# Side-chain swaps in a minibinder for a nuclear transport factor 2 family protein

The target is a nuclear transport factor 2 family protein from Pseudomonadota.

Target sequence: MTREDYENYLRLFNAKDYDAVFNHFTDDCEVVFAGYCFQGKDTIRKFYDFFHAHTKETITLQRFVAGDDTVALEAIVRLEGLKTITPEMMAAMGMPRLAAMPEGGLFEMQQFIHYHLENGKFKRAMCAIFEPGTEVISSLP

Starting minibinder: SYRRVMDSYSDEELDELEKIYMKGDFDELRKIVKKHVPDATEQELKNLVYFLGKYLNERARRR

Computed backbone of the complex, before any changes:
């Protein structure tokens, strides 16, 4: 998988073209995010349907490294609150550890995303959030 | 930094903030954070409210 191939995939994801998105995944795929593992396209699709109905998510690729069966990347994920997701709503969806999202919120985070590939398709995606707001230390006493 | 802001709240203050967060009252949460960090830009305030909410959510789940 090349950087260009992945950027083509991201255009589909950012456009919320889920039929095309899941053509890039194996039937037994997993997405691991925020301490949850979403198994299978149907489960992942239900999460995206819920989350993206309330939040505009945009992924912008920064750095890309690929091996034979592995992709590792750095990306900026931008979240825009379209409609409030309350803590109660997250708990009702079975994800009480996922933070609520306020309407009108605007938030950017760096993520490290690691993919395992099988026959050129995503078998497993693992997303790690790198906490923003890093303070610069250019000297120590 | 938002870590310094979160560390500045007492346990009693965090208990009150947690109640407000669990109600989903983000307008009230924003007002309280604005009073605590009056020099925050609008974008910094949005980020602070989100990260405070994340911290409060984790705190509430530990109980």
């Amino acid at each position: 998988m090349t950087r260009e191939d992945y950027e083509n995939y991201l255009r589909l994801f950012n456009a919320k073209d889920y039929d095309a998105v899941f053509n890039h995944f194996t039937d037994d795929c997993e997405v691991v995010f925020a301490g949850y593992c979403f198994q299978g396209k149907d489960t992942i699709r239900k999460f995206y349907d819920f989350f993206h109905a309330h939040t505009k998510e945009t992924i912008t690729l920064q750095r890309f490294v690929a091996g034979d069966d592995t992709v590792a990347l750095e990306a900026i994920v931008r979240l825009e609150g379209l409609k409030t997701i309350t803590p109660e709503m997250m708990a009702a969806m079975g994800m009480p550890r996922l933070a609520a999202m306020p309407e009108g919120g605007l938030f950017e985070m760096q993520q490290f995303i690691h993919y395992h590939l099988e026959n050129g398709k995503f078998k497993r995606a693992m997303c790690a959030i790198f906490e923003p707001g890093t303070e610069v230390i250019s000297s120590l006493p | 930094s938002y870590r310094r802001v979160m560390d500045s709240y007492s346990d009693e203050e965090l208990d009150e903030l947690e109640k407000i967060y669990m109600k989903g009252d983000f307008d009230e949460l924003r007002k309280i954070v604005k009073k605590h960090v009056p020099d925050a830009t609008e974008q910094e305030l949005k980020n602070l409210v989100y990260f405070l909410g994340k911290y409060l959510n984790e705190r509430a789940r530990r109980r």

All structures and effects described here are predictions from a model, and none has been checked by experiment.

## 1. Position 61

Phenylalanine in place of the binder's Arg61 is predicted to strengthen binding. The arginine, on the fourth helix, rests against target Pro96 and hydrogen-bonds to its backbone. The ring gives up that bond but lies against both Pro96 and Arg97, so broader packing on this loop may make up for the loss. This becomes the working design.

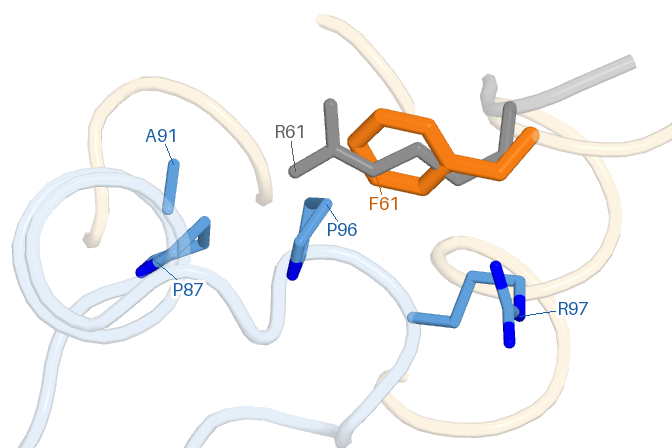
Phenylalanine (new, orange) in place of Arg61 (old, gray), with target residues including Pro96 and Arg97 in blue. Only one of the repeated predictions is pictured each time, with dashes for its possible hydrogen bonds; the text counts only contacts that most of the models share.

## 2. Position 57

With phenylalanine in place of the binder's Asn57, predicted binding weakens sharply. The asparagine hydrogen-bonds to the backbone of target Pro96 and Arg97 and touches Ala99. The variant has no reliable pose to inspect, but a phenyl ring cannot make those bonds and may be too bulky here. Asn57 stays.

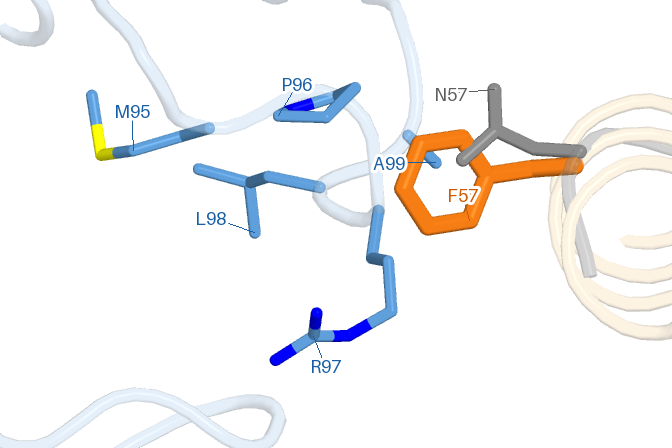
Phenylalanine in place of Asn57, overlaid on the earlier design's pose near target Pro96, Arg97 and Ala99.

## 3. Position 26

Leucine in place of the binder's Phe26 is predicted to weaken binding greatly. From the third helix, the phenylalanine lies against target Thr84, Ala100 and Pro102. The leucine design cannot be placed with confidence. Although leucine is also hydrophobic, it probably cannot cover the same surface as a flat ring, and the swap is dropped.

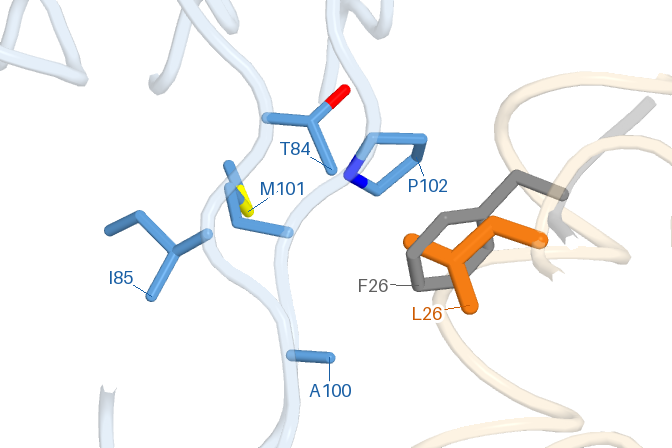
Leucine in place of Phe26, near target Thr84, Ala100 and Pro102.

## 4. Position 21

A large loss of predicted binding follows from phenylalanine in place of the binder's Tyr21. This second-helix tyrosine packs against target Pro87 and Ala100 and hydrogen-bonds to the Ala100 backbone. The variant's pose is uncertain, but the swap removes only the hydroxyl, which points to that bond as an anchor. Tyr21 is kept.

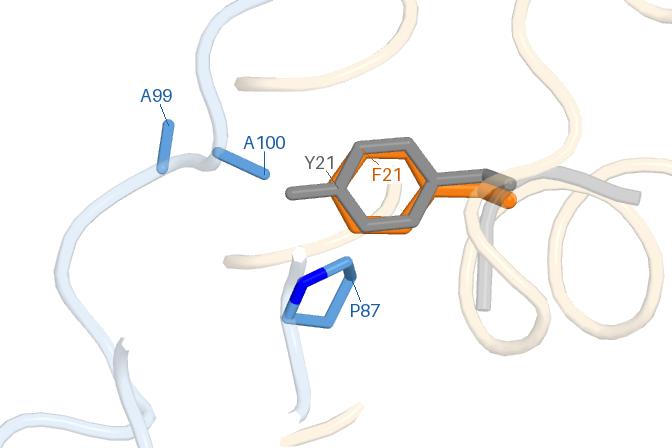
Phenylalanine in place of Tyr21, beside target Pro87 and Ala100.

## 5. Position 3

Lysine in place of the binder's Arg3 leaves predicted binding about the same. In the working design this first-helix arginine only grazes target Glu131, and lysine finds no lasting partner, so little seems to be at stake. Elsewhere, binder Lys46 gains a hydrogen bond to the target's Gly104 backbone, while contacts with target Pro132 and Glu135 lapse. Arg3 remains.

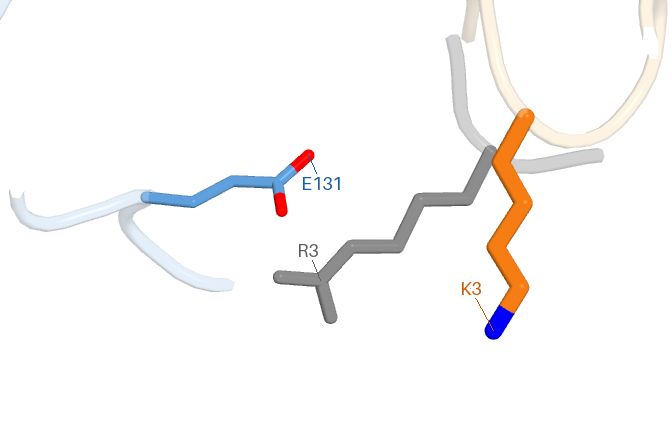
Lysine in place of Arg3, with target Glu131.

## 6. Position 46

Isoleucine in place of the binder's Lys46 is predicted to strengthen binding. The lysine leans on target Leu106, whereas isoleucine settles against Pro102 and Gly104. A compact, uncharged side chain plausibly suits this proline and glycine surface better.

Nearby on the fourth helix, binder Gln43 gains a hydrogen bond to the target's Gly104 backbone, although binder Tyr2, Met22 and Phe26 give up some packing. Ile46 joins Phe61 in the working design.

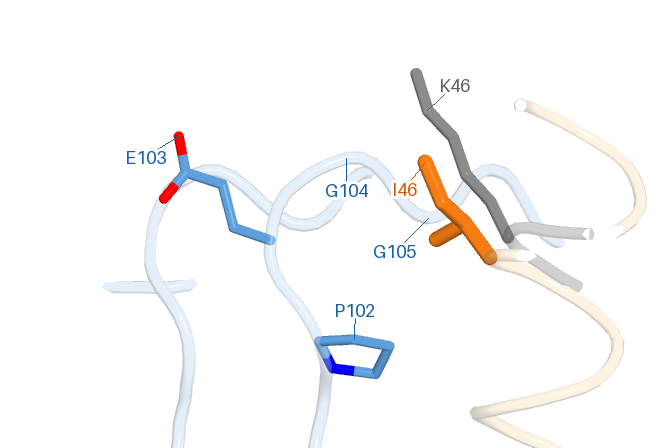
Isoleucine in place of Lys46 near target Pro102 and Gly104, with the old binder overlaid on the new pose.

## 7. Position 26

Tryptophan in place of the binder's Phe26 is expected to weaken binding substantially. Phenylalanine here touches target Thr84 and Ala100. The larger ring keeps Ala100 and reaches Met101 and Pro102, but leaves Thr84. Taken with the leucine result, this suggests that the site needs a particular shape, and that reaching further does not ensure a better fit. Phe26 stays.

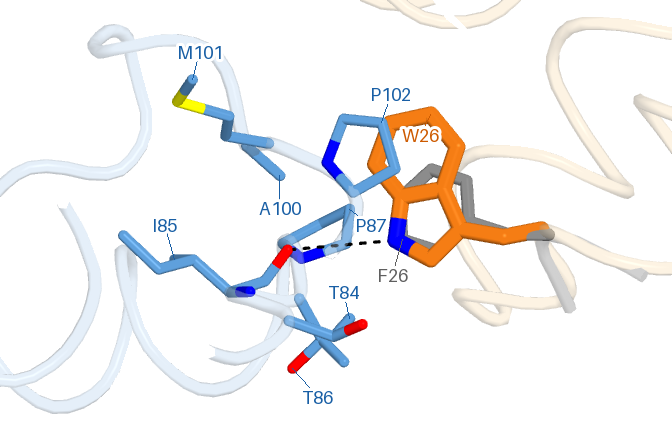
Tryptophan in place of Phe26, among target Thr84, Ala100, Met101 and Pro102.

## 8. Positions 54 and 61

Leucine in place of the binder's Lys54, together with arginine in place of Phe61, is predicted to strengthen binding. Lys54, on the fourth helix, touches target Ala99. Leucine keeps that contact and adds Phe107, a natural partner for a nonpolar side chain. The restored Arg61 has no stable contact, so the ring's packing on target Pro96 and Arg97 is gone.

Elsewhere, binder Tyr2 meets target Phe107, and binder Met22 and Phe26 meet Pro87. Binder Asn47 loses its packing on Phe107, and Asn57 its bond to Pro96. The leucine is an appealing explanation, but neither swap is isolated. Both enter the working design.

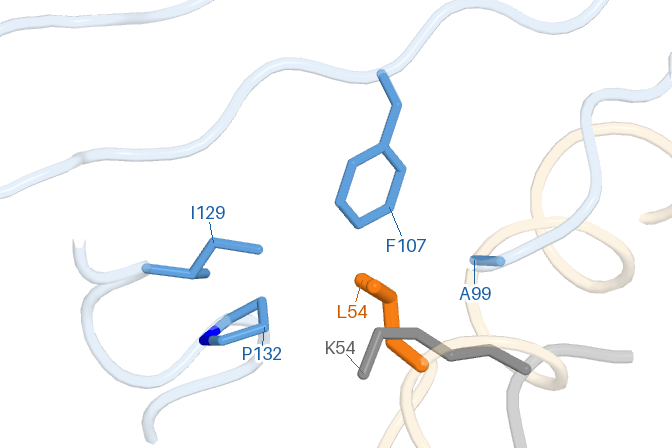
Leucine in place of Lys54, near target Ala99 and Phe107.

## 9. Position 26

Predicted binding falls steeply with tyrosine in place of the binder's Phe26. The phenylalanine now sits among target Thr84, Pro87 and Pro102, and the variant yields no dependable pose. The added hydroxyl may lack room or a bonding partner. As with leucine and tryptophan, the site appears closely matched to phenylalanine, which is retained.

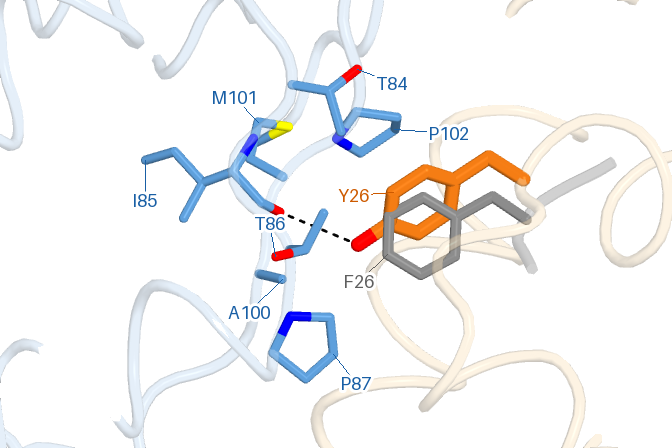
Tyrosine in place of Phe26, near target Thr84, Pro87 and Pro102.

## 10. Position 54

Isoleucine in place of the binder's Leu54 is predicted to weaken binding. Leucine packs against target Ala99 and Phe107, which isoleucine only brushes. The two are isomers, but isoleucine branches closer to the backbone and probably puts its bulk in a less useful place.

Binder Tyr50 also trades target Ala99 and Met109 for Ala100, and binder Val49 loses Pro102. Leu54 stays.

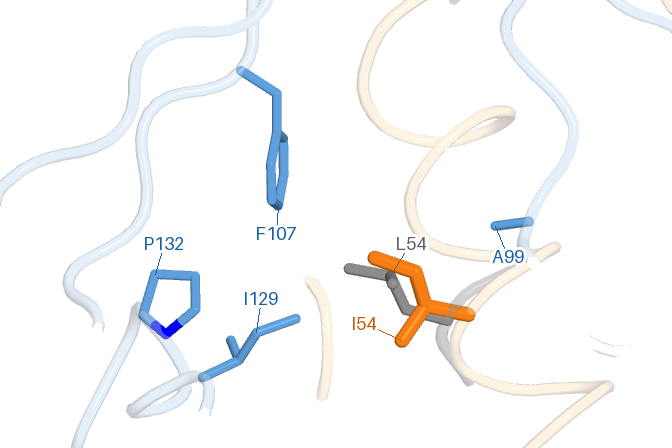
Isoleucine in place of Leu54, facing target Ala99 and Phe107.

## 11. Positions 22 and 54

Glycine in place of the binder's Met22, combined with tryptophan in place of Leu54, is predicted to weaken binding severely. Methionine rests on target Pro87, which glycine hardly reaches. Tryptophan keeps target Ala99 but exchanges Phe107 for Ile129 and Pro132, and binder Phe26, Val49 and Tyr50 each lose some packing.

Glycine can destabilize a helix, and a bulky ring can displace its neighbors, so either swap could be responsible. Neither is kept.

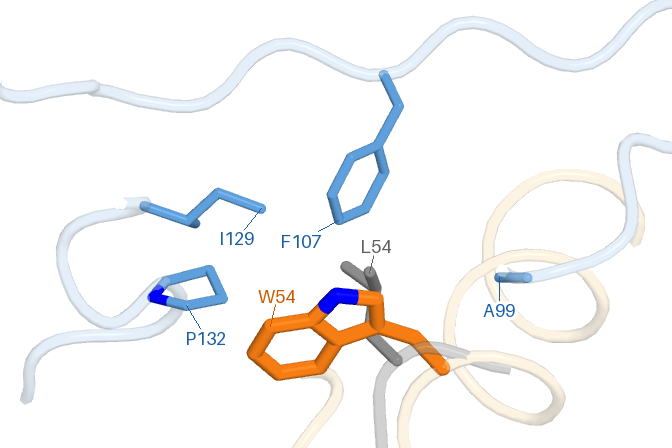
Tryptophan in place of Leu54, among target Ala99, Phe107, Ile129 and Pro132.

## 12. Position 50

With methionine in place of the binder's Tyr50, modelled binding is far weaker. This fourth-helix tyrosine fills a hydrophobic patch formed by target Leu79, Ala99, Met101, Pro102, Phe107 and Met109. Methionine keeps much of it and adds Gly105, but loses Ala99 and Met109. Binder Phe26 and Val49 also lose packing. A slender, flexible chain probably fills the space less well than the ring, and Tyr50 remains.

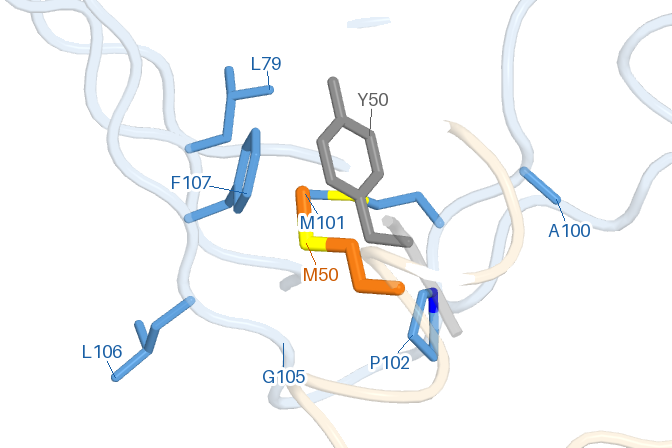
Methionine in place of Tyr50, near target Leu79, Met101, Pro102 and Phe107.

## 13. Position 33

Phenylalanine in place of the binder's Val33 is predicted to strengthen binding. Neither side chain at this third-helix position makes lasting contact with the target, so direct packing does not explain the gain.

Further away, binder Asn57 gains a hydrogen bond to the backbone of target Ala34, binder Arg61 packs against that same alanine, and binder Asn47 loses its packing on target Leu106. The ring may adjust how the binder's helices sit together, though that is only an inference. Phe33 is carried into the working design.

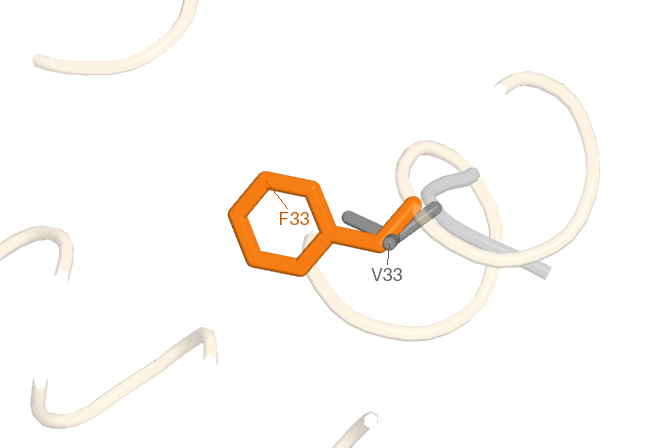
Phenylalanine in place of Val33, with no target residue near enough to show.

## 14. Position 50

Tryptophan in place of the binder's Tyr50 lowers predicted affinity. The new ring still meets target Leu79, Pro102, Phe107 and Met109, but loses the tyrosine's contacts with Ala99 and Met101. Like methionine, it covers the patch incompletely, which suggests that shape matters as well as hydrophobicity. The working design keeps Tyr50.

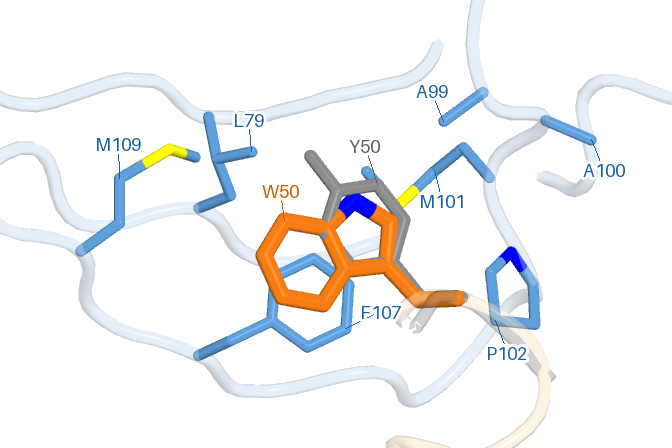
Tryptophan in place of Tyr50, among target Leu79, Ala99, Met101, Pro102, Phe107 and Met109.

## 15. Positions 50 and 53

Phenylalanine in place of the binder's Tyr50 and proline in place of Gly53 are together predicted to weaken binding greatly. Phenylalanine keeps the tyrosine's packing except for target Ala99, which the proline now presses against and the glycine only skimmed. Binder Arg3, Met22 and Arg61 lose packing elsewhere.

Proline lacks the backbone NH that a helix needs and may distort the fourth helix, but its effect cannot be separated from the loss of the hydroxyl. Both swaps are dropped.

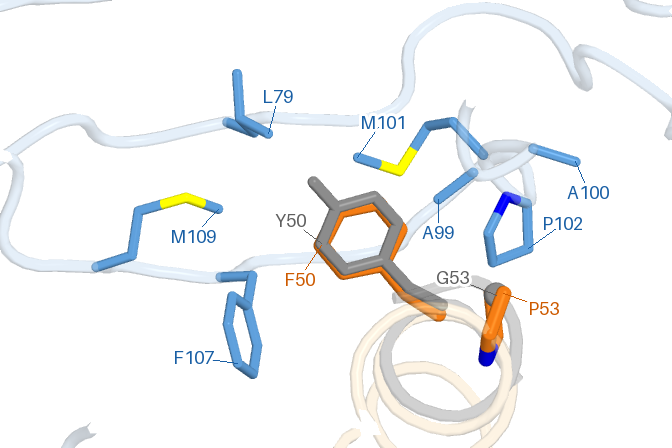
Phenylalanine in place of Tyr50 and proline in place of Gly53, near target Ala99, Met101 and Phe107.

## 16. Positions 47 and 54

Predicted binding is much weaker with phenylalanine in place of the binder's Asn47 and tyrosine in place of Leu54. Asn47, on the fourth helix, hydrogen-bonds to the backbone of target Leu106 and touches Phe107. Phenylalanine packs against Phe107 and Pro132 but cannot make that bond. Tyrosine only grazes target Ala99, where leucine packs, and Ile129.

Binder Phe26, Ile46 and Phe51 gain contacts, while binder Asn57 loses its bond to target Arg97 and binder Tyr2 and Tyr50 lose packing. Either swap may contribute, and the working design takes neither.

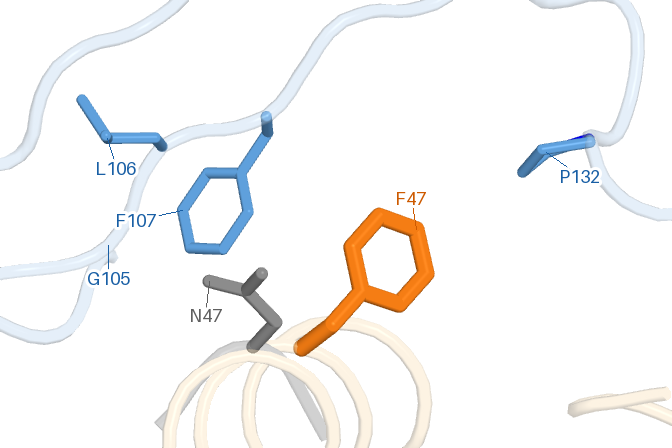
Phenylalanine in place of Asn47, near target Leu106, Phe107 and Pro132.

## 17. Position 2

Arginine in place of the binder's Tyr2 makes no clear difference to predicted binding. Both lie against target Phe107, which binder Leu54 also touches in this variant. Arginine's flat guanidinium group can rest on an aromatic ring, perhaps standing in for the tyrosine. Tyr2 stays.

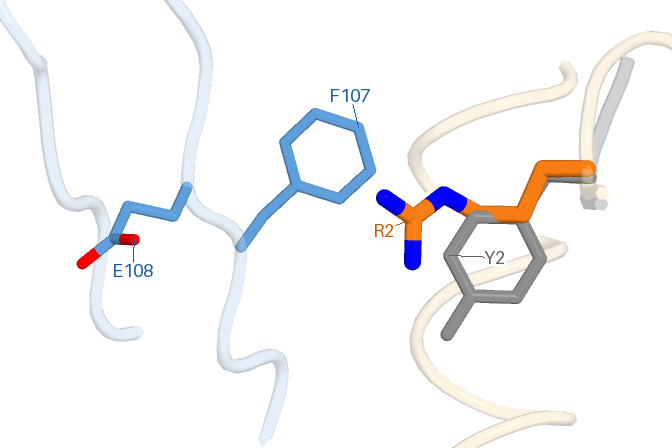
Arginine in place of Tyr2, beside target Phe107 and Glu108.

## 18. Position 22

Leucine in place of the binder's Met22 is predicted to leave binding essentially unchanged. Methionine packs against target Pro87, while leucine makes only a glancing contact, and binder Leu54 again picks up target Phe107. Close packing from position 22 therefore seems dispensable, but with no gain the working design keeps Met22.

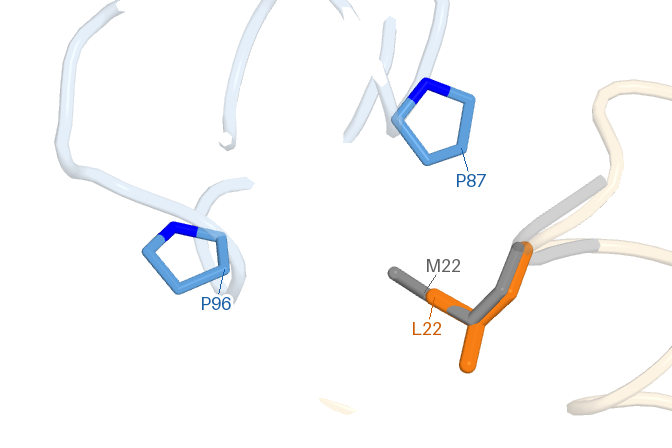
Leucine in place of Met22, near target Pro87 and Pro96.

## 19. Position 21

Asparagine in place of the binder's Tyr21 is predicted to weaken binding. The tyrosine's packing and hydrogen bond at target Ala100 disappear, leaving only a faint touch on Pro87, and binder Met22 also loses Pro87. Asparagine is polar but probably too short to reach the bonding partner. The contacts do not explain why it costs less than phenylalanine did in an earlier design. Tyr21 is retained.

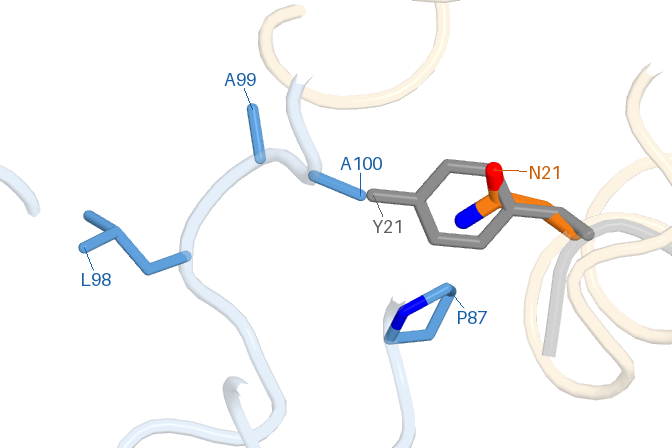
Asparagine in place of Tyr21, near target Pro87 and Ala100.

## What this target wants from a binder

The best design overall comes from design 13. It differs from the start by Phe33, Ile46 and Leu54, with position 61 back to arginine. It is predicted to bind far more strongly than the starting minibinder, and its interface is modelled with confidence.

Final sequence: SYRRVMDSYSDEELDELEKIYMKGDFDELRKIFKKHVPDATEQELINLVYFLGLYLNERARRR

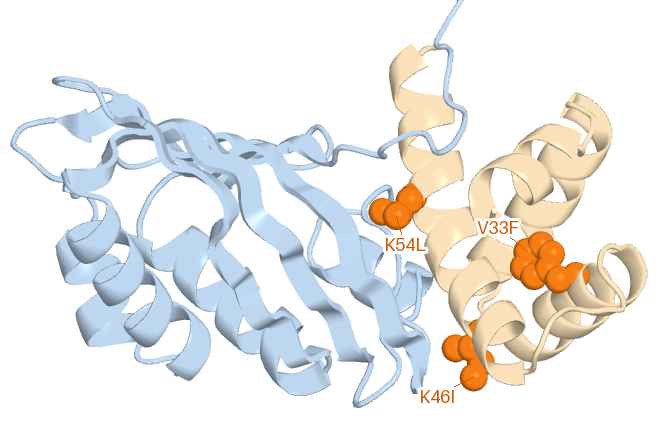
The final complex, with the target in pale blue, the binder in pale orange and the side chains that differ from the start as orange spheres.

The predictions favor a binder that fits closely against the target's loop around Ala99 to Pro102 and the neighboring strand at Phe107. The binder's Tyr50 fills the hydrophobic patch there, Phe26 lies against target Thr84, Pro87 and Pro102, and Tyr21 combines ring packing with a hydrogen bond to the target's Ala100 backbone. Every replacement tried for these aromatic residues lowers predicted affinity.

Around them, the predictions favor medium-sized nonpolar side chains: isoleucine at binder position 46 against target Pro102, and leucine over isoleucine at 54 against target Ala99. Small polar residues appear suited to exposed target backbone, with binder Asn57 bonding to Ala34 and Arg97 and, on less direct evidence, binder Gln43 and Asn47 bonding to Gly104 and Leu106. Phenylalanine is favored at binder position 33 despite making no steady target contact. Binder positions 2, 3 and 22 tolerate the single swaps tried, and both arginine and phenylalanine appear in improved designs at 61.

The predictions argue against reshaping the central aromatic residues or giving up a backbone hydrogen bond at 21 or 57. Glycine at 22, proline at 53 and large rings at 47 or 54 also deserve caution, although each appears only in a paired swap.